A nanobody against uroporphyrin-III C-methyltransferase

The starting design is a nanobody that sits against a mostly helical patch of its target, uroporphyrin-III C-methyltransferase, using CDR1 and CDR3.

Target sequence: MKIIIKRIYDPVEDDGVRVLVDRVWPRGMSTERVRADAWLKDVAPSTALRRWFGHAPALWEEFKRRYFSELDSRPDAVARLLQLGNHGTLTLLFSARDRDCNQAVALKEYLETQLR

Starting nanobody: AVQLQASGGGFVQPGGSLRLSCAASGFTSSYFTMGWFRQAPGKEREFVSAIPLLNGSTYYADSVKGRFTISRDNSKNTVYLQMNSLRAEDTATYYCARSKLFRVTNPSSPSSYGVWGQGTQVTVSS

All structures and binding outcomes here are computed predictions, with no measurements behind them. Numbering is sequential along each chain, not by an antibody scheme.

In CDR1, F27 lies against target D76, A79 and R80, and F32 against target P75 and A79. Binder Y31 touches target L82, Q83, N86 and L115, hydrogen bonding to N86. In CDR3, R98 forms a salt bridge with target D76, which also hydrogen bonds to the backbone of binder A1. Binder L101, F102 and R103 add further contacts. Each round mutates the baseline, the best nanobody so far.

1. Is the F27K variant a stronger or weaker binder than the baseline? Prediction: Weaker. The aromatic ring covers target D76, A79 and R80, whereas the lysine variant has no reliable pose. Lysine might pair with D76, but probably replaces that broad packing surface poorly.

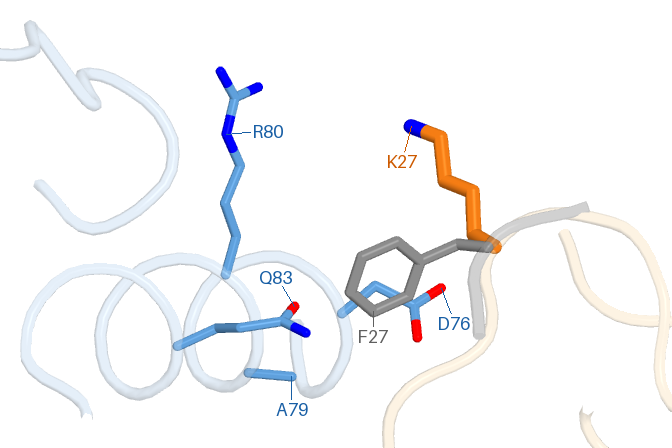
F27K beside target D76, A79, R80 and Q83, with the old side chain gray, the new one orange and target residues blue. Throughout, dashed lines are the polar contacts of just the one model drawn; the text counts only contacts that most of the models share.

2. True or false: Y31F+L101R would favor binding. Prediction: False; it would disfavor binding. Y31 loses the hydroxyl suited to bonding with target N86, while arginine replaces a leucine touching target D72. The variant's placement is uncertain, and the two effects cannot be separated.

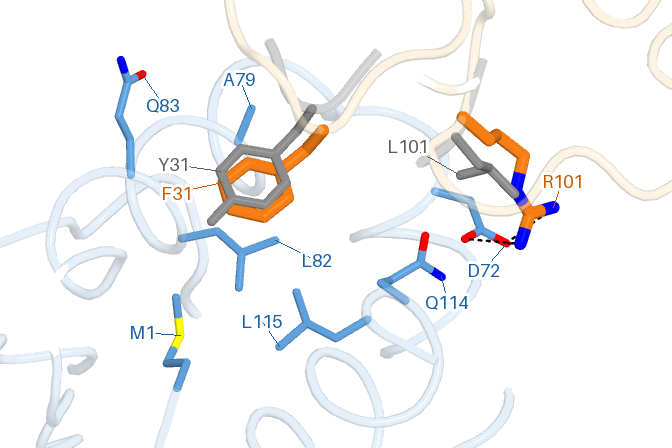
Y31F+L101R with target residues including D72, L82 and Q83.

3. True or false: L101H would cost the nanobody some binding. Prediction: False; it gains binding. Histidine touches target D72 as leucine does, and its polar ring may suit that acidic neighbor better. No new bond confirms this, and binder F102 loses its backbone hydrogen bond to target Q114. L101H joins the baseline.

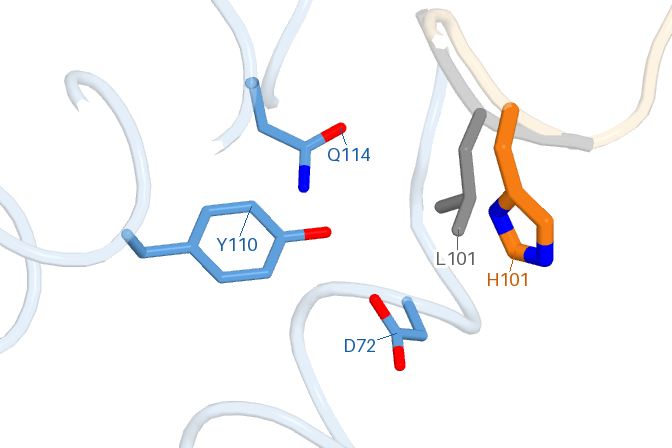
L101H beside target D72, Y110 and Q114.

4. After H101A, how well does the nanobody bind? Prediction: Probably less well than before. Alanine may be too short to reach target D72 as histidine does, though no dependable pose shows this. H101 stays.

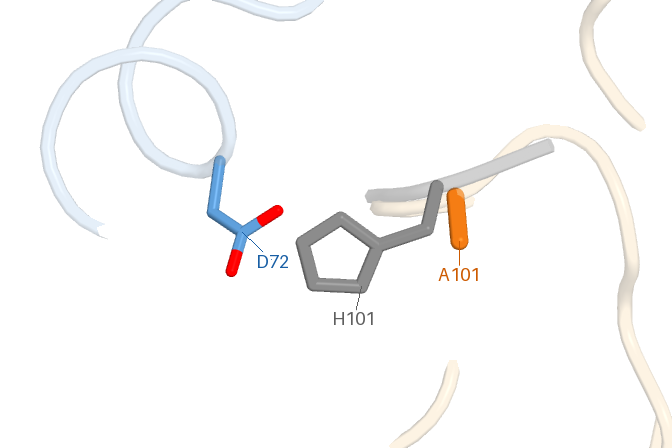
H101A beside target D72.

5. What is the effect of S30R on binding? Prediction: Negative. S30, in CDR1, has no consistent contact with the target, and the arginine variant cannot be placed reliably, so contacts do not explain the loss.

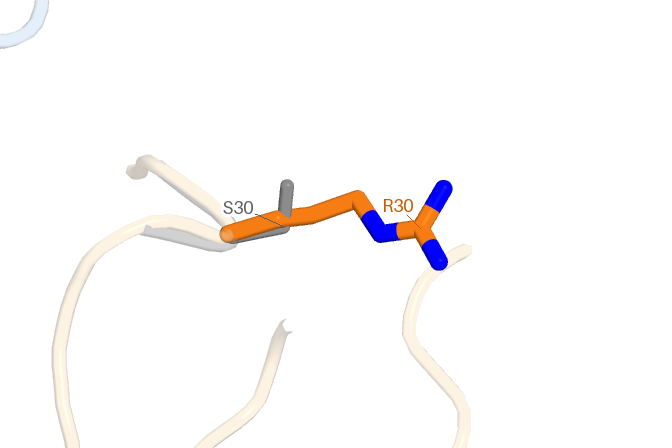
S30R, with no target residue close enough to draw.

6. Does S29G+R103L make a stronger or weaker binder? Prediction: A much weaker one. Binder S29 grazes target A79 and Q83, and binder R103 rests against target R116. The new contacts are uncertain. Glycine may loosen CDR1, or leucine may fit poorly in CDR3.

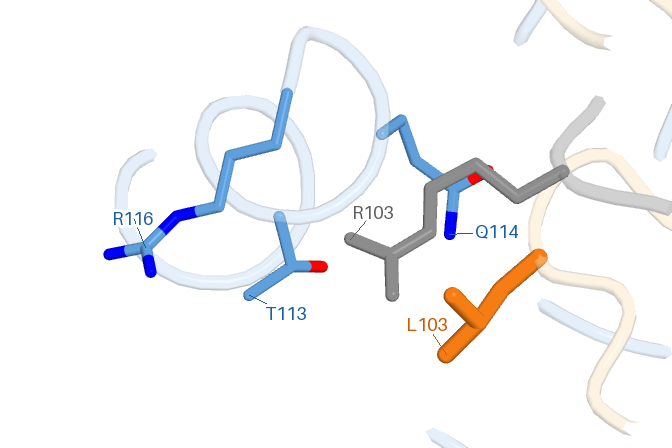
R103L beside target T113, Q114 and R116.

7. True or false: S29N+Y31S would favor binding. Prediction: False; it would strongly disfavor binding. Asparagine enlarges a residue at the edge of the interface, while serine removes the ring that reaches target L82 and N86. Losing that reach is a plausible cause, but the pose is unresolved and neither mutation is tested alone.

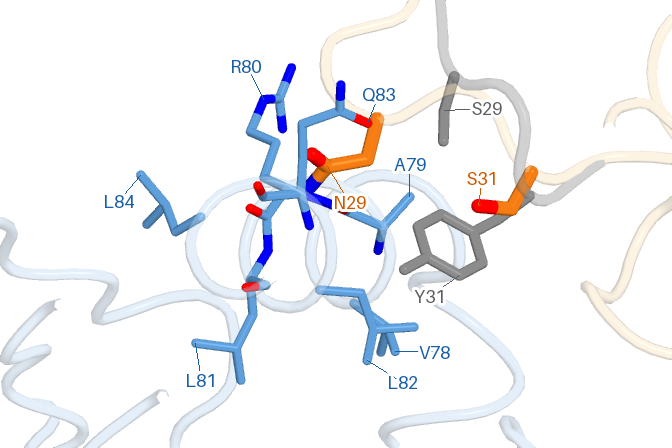
S29N+Y31S laid onto the earlier design's pose, near target A79, L82 and Q83.

8. True or false: R98H would cost some binding. Prediction: True, and much is lost. Histidine is shorter than arginine and mostly uncharged, so it probably cannot maintain the salt bridge to target D76. No clear pose emerges.

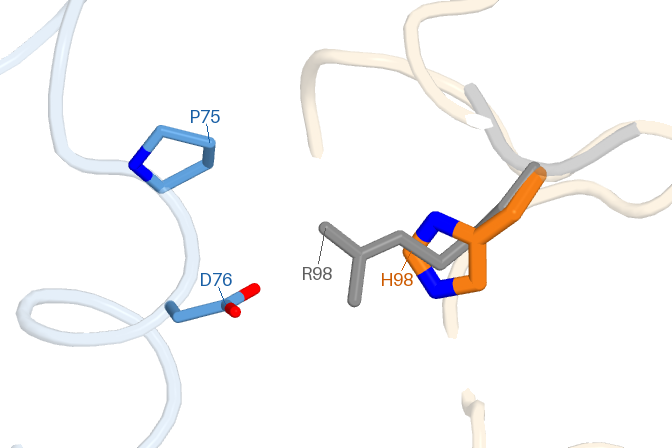
R98H laid onto the earlier design's pose, beside target P75 and D76.

9. After Y31F alone, how well does the nanobody bind? Prediction: Probably far less well. Phenylalanine retains a ring that could meet target L82 but lacks the hydroxyl for target N86. Although its placement is uncertain, so large a loss from one hydroxyl suggests that the hydrogen bond matters.

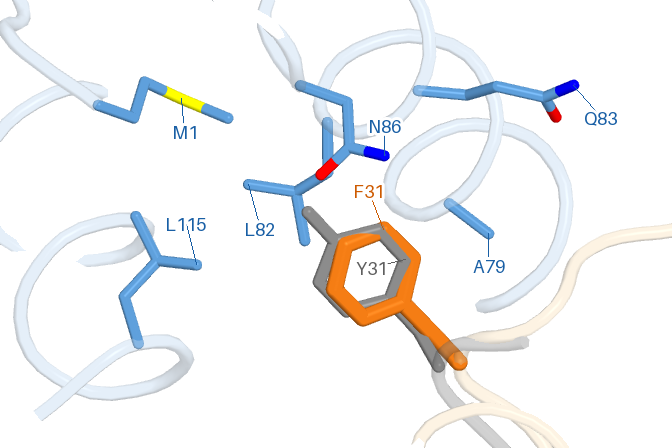
Y31F with target residues including L82, Q83 and N86.

10. What is the effect of R98P+F102Y on binding, in brief? Prediction: Strongly negative. Proline removes the charge facing target D76 and constrains the backbone. Tyrosine adds a hydroxyl where F102 meets target V78, A79, L82 and Q114, a largely nonpolar patch. Either could hurt, and no trustworthy pose distinguishes them.

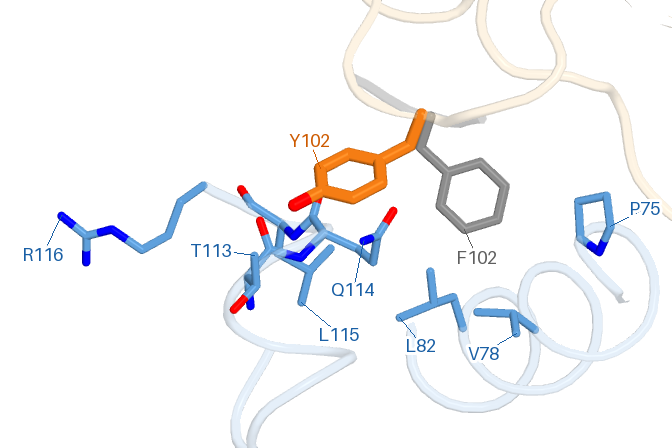
F102Y laid onto the earlier design's pose, near target V78, L82 and Q114.

11. Is the Y31L+H101Q variant a stronger or weaker binder? Prediction: Far weaker. Leucine cannot reproduce tyrosine's hydrogen bond to target N86, and glutamine replaces the ring against target D72. With the new contacts unresolved, either or both may be responsible.

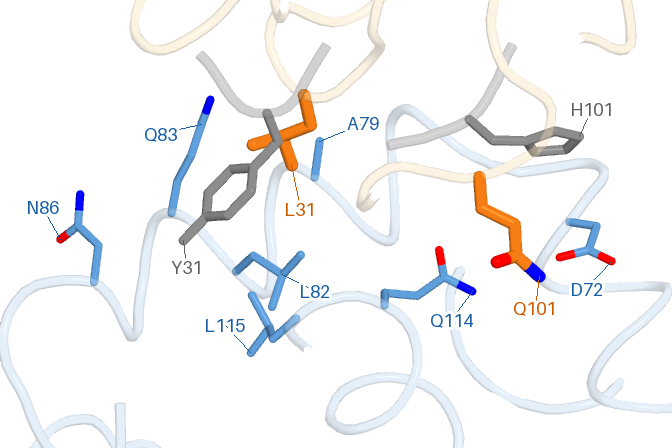
Y31L+H101Q with target residues including D72, L82 and N86.

12. True or false: Y31R would favor binding. Prediction: False; it would greatly weaken binding. Arginine can donate hydrogen bonds, but its flexible, charged side chain probably cannot match tyrosine's fit against target L82 and N86. The variant has no convincing pose.

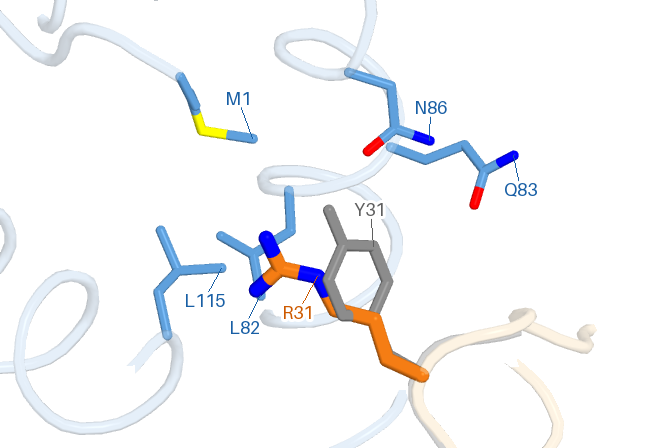
Y31R laid onto the earlier design's pose, near target L82, Q83 and N86.

13. True or false: N55G would cost some binding. Prediction: True; the loss is large. N55, in CDR2, makes no lasting target contact, and the variant's pose is uncertain. Contacts offer no explanation, though glycine could alter the loop's shape.

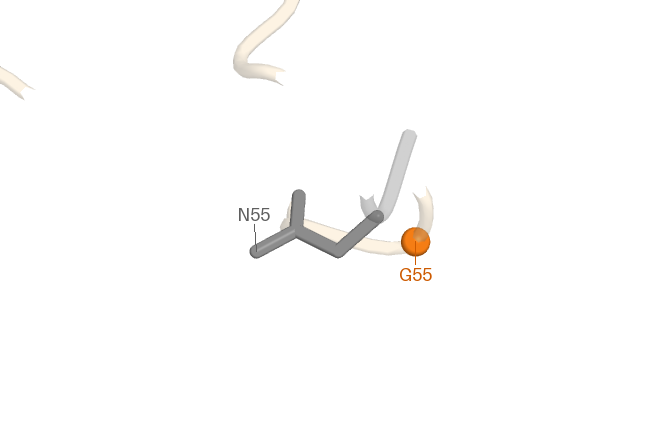
N55G laid onto the earlier design's pose, with no target residue close enough to draw.

14. After R98I, how well does the nanobody bind? Prediction: Probably far less well. Isoleucine cannot form a salt bridge with target D76, and no reliable pose results. Together with R98H, this suggests that the position needs arginine's charge and reach.

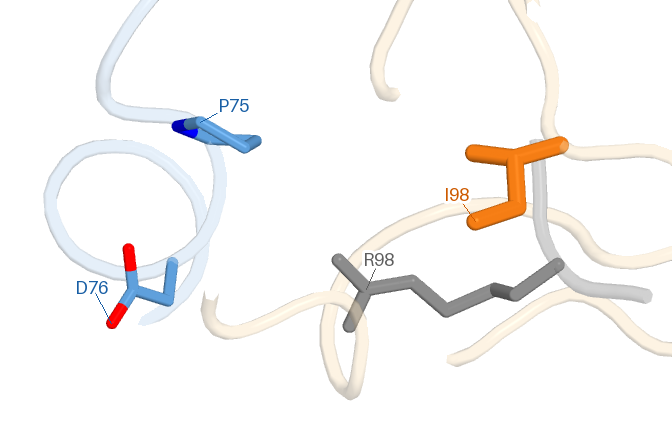
R98I beside target P75 and D76.

15. What is the effect of F102P on binding? Prediction: Positive. Of phenylalanine's contacts with target V78, A79, L82 and Q114, proline keeps only L82, but binder R103 gains a backbone hydrogen bond to target Q114. A better loop shape may outweigh the lost packing. F102P joins L101H in the baseline.

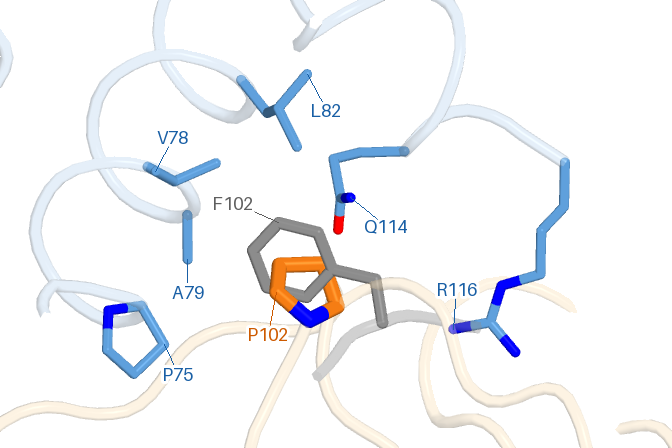
F102P with target residues including V78, L82 and Q114.

16. Does T28Y+P102L make a stronger or weaker binder? Prediction: A much stronger one. In CDR1, Y28 only brushes target Q83, as threonine does. Leucine meets target P75 and A79 instead of L82, binder F27 extends its contacts to target Q83, and binder R103 loses its backbone bond. Leucine plausibly suits this nonpolar helix surface, but neither mutation can take sole credit. Both enter the baseline.

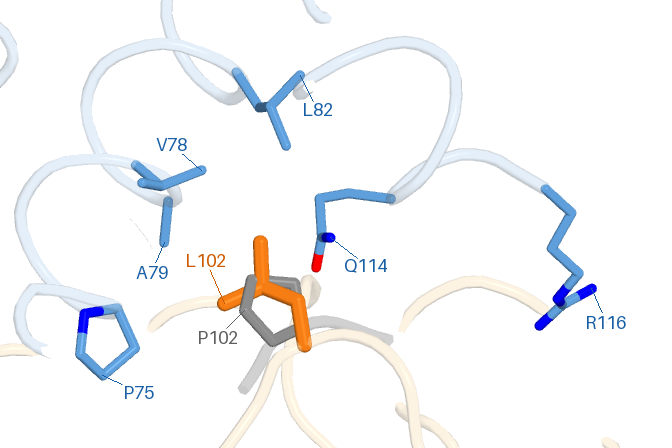
P102L with target residues including P75, A79 and L82.

17. True or false: F27P+Y28D would favor binding. Prediction: False; it would strongly disfavor binding. Proline keeps contact with target D76 but gives up A79, R80 and Q83, while aspartate settles against target Q83. Hydrogen bonds from binder A1, S29 and Y31 to target D76, Q83 and N86, respectively, disappear. Y31 instead bonds to the backbone of target L82, and binder F32 touches target D76. These gains apparently fail to compensate, and the baseline stands.

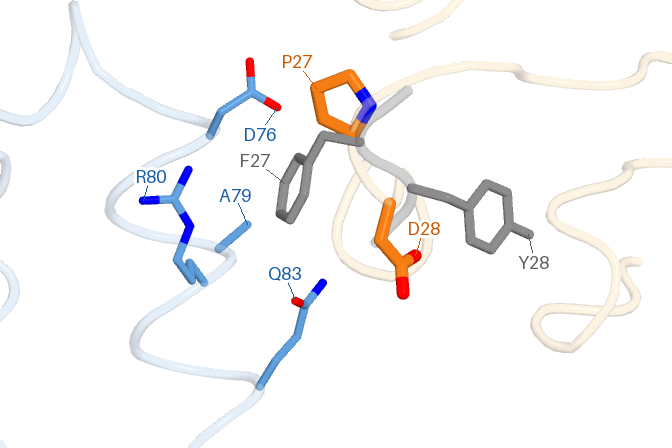
F27P+Y28D beside target D76, A79, R80 and Q83.

The best design in the series comes from round 16. It carries T28Y+L101H+F102L relative to the start and ranks far above it, with a confidently predicted interface.

Final nanobody: AVQLQASGGGFVQPGGSLRLSCAASGFYSSYFTMGWFRQAPGKEREFVSAIPLLNGSTYYADSVKGRFTISRDNSKNTVYLQMNSLRAEDTATYYCARSKHLRVTNPSSPSSYGVWGQGTQVTVSS

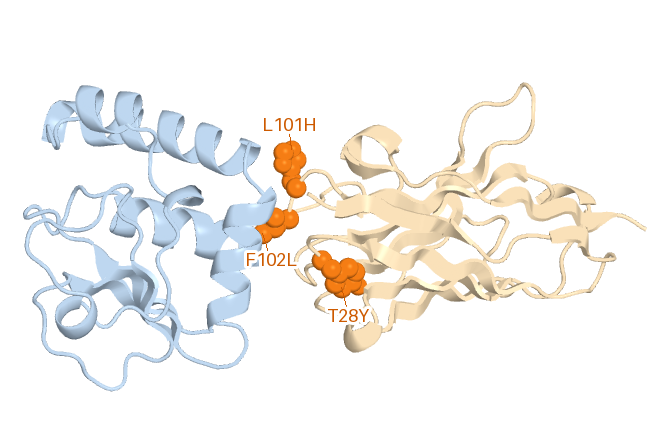
The whole final complex, with the target pale blue, the binder pale orange and side chains that differ from the start as orange spheres.

What does this target want from a binder? The predictions favor nonpolar packing along the target helix from P75 to Q83, held by polar contacts at both ends. At one end, binder R98 supplies a long, positive side chain for target D76, supported by the backbone of binder A1. At the other, binder Y31 offers a ring for target L82 and Q83 and a hydroxyl for N86, while binder S29 hydrogen bonds to target Q83. Between them, the binder's aromatic F27 and F32 and aliphatic L102 surround target A79.

The predictions also favor histidine over leucine or alanine at binder position 101, although it is not among the final steady contacts. Position 102 need not be aromatic, and does best as leucine accompanied by Y28. The changes to avoid are replacing binder F27, Y31 or R98, even by removing just the tyrosine hydroxyl, along with S29G+R103L, S30R and N55G. The last two show that a position without steady target contacts is not necessarily free to change.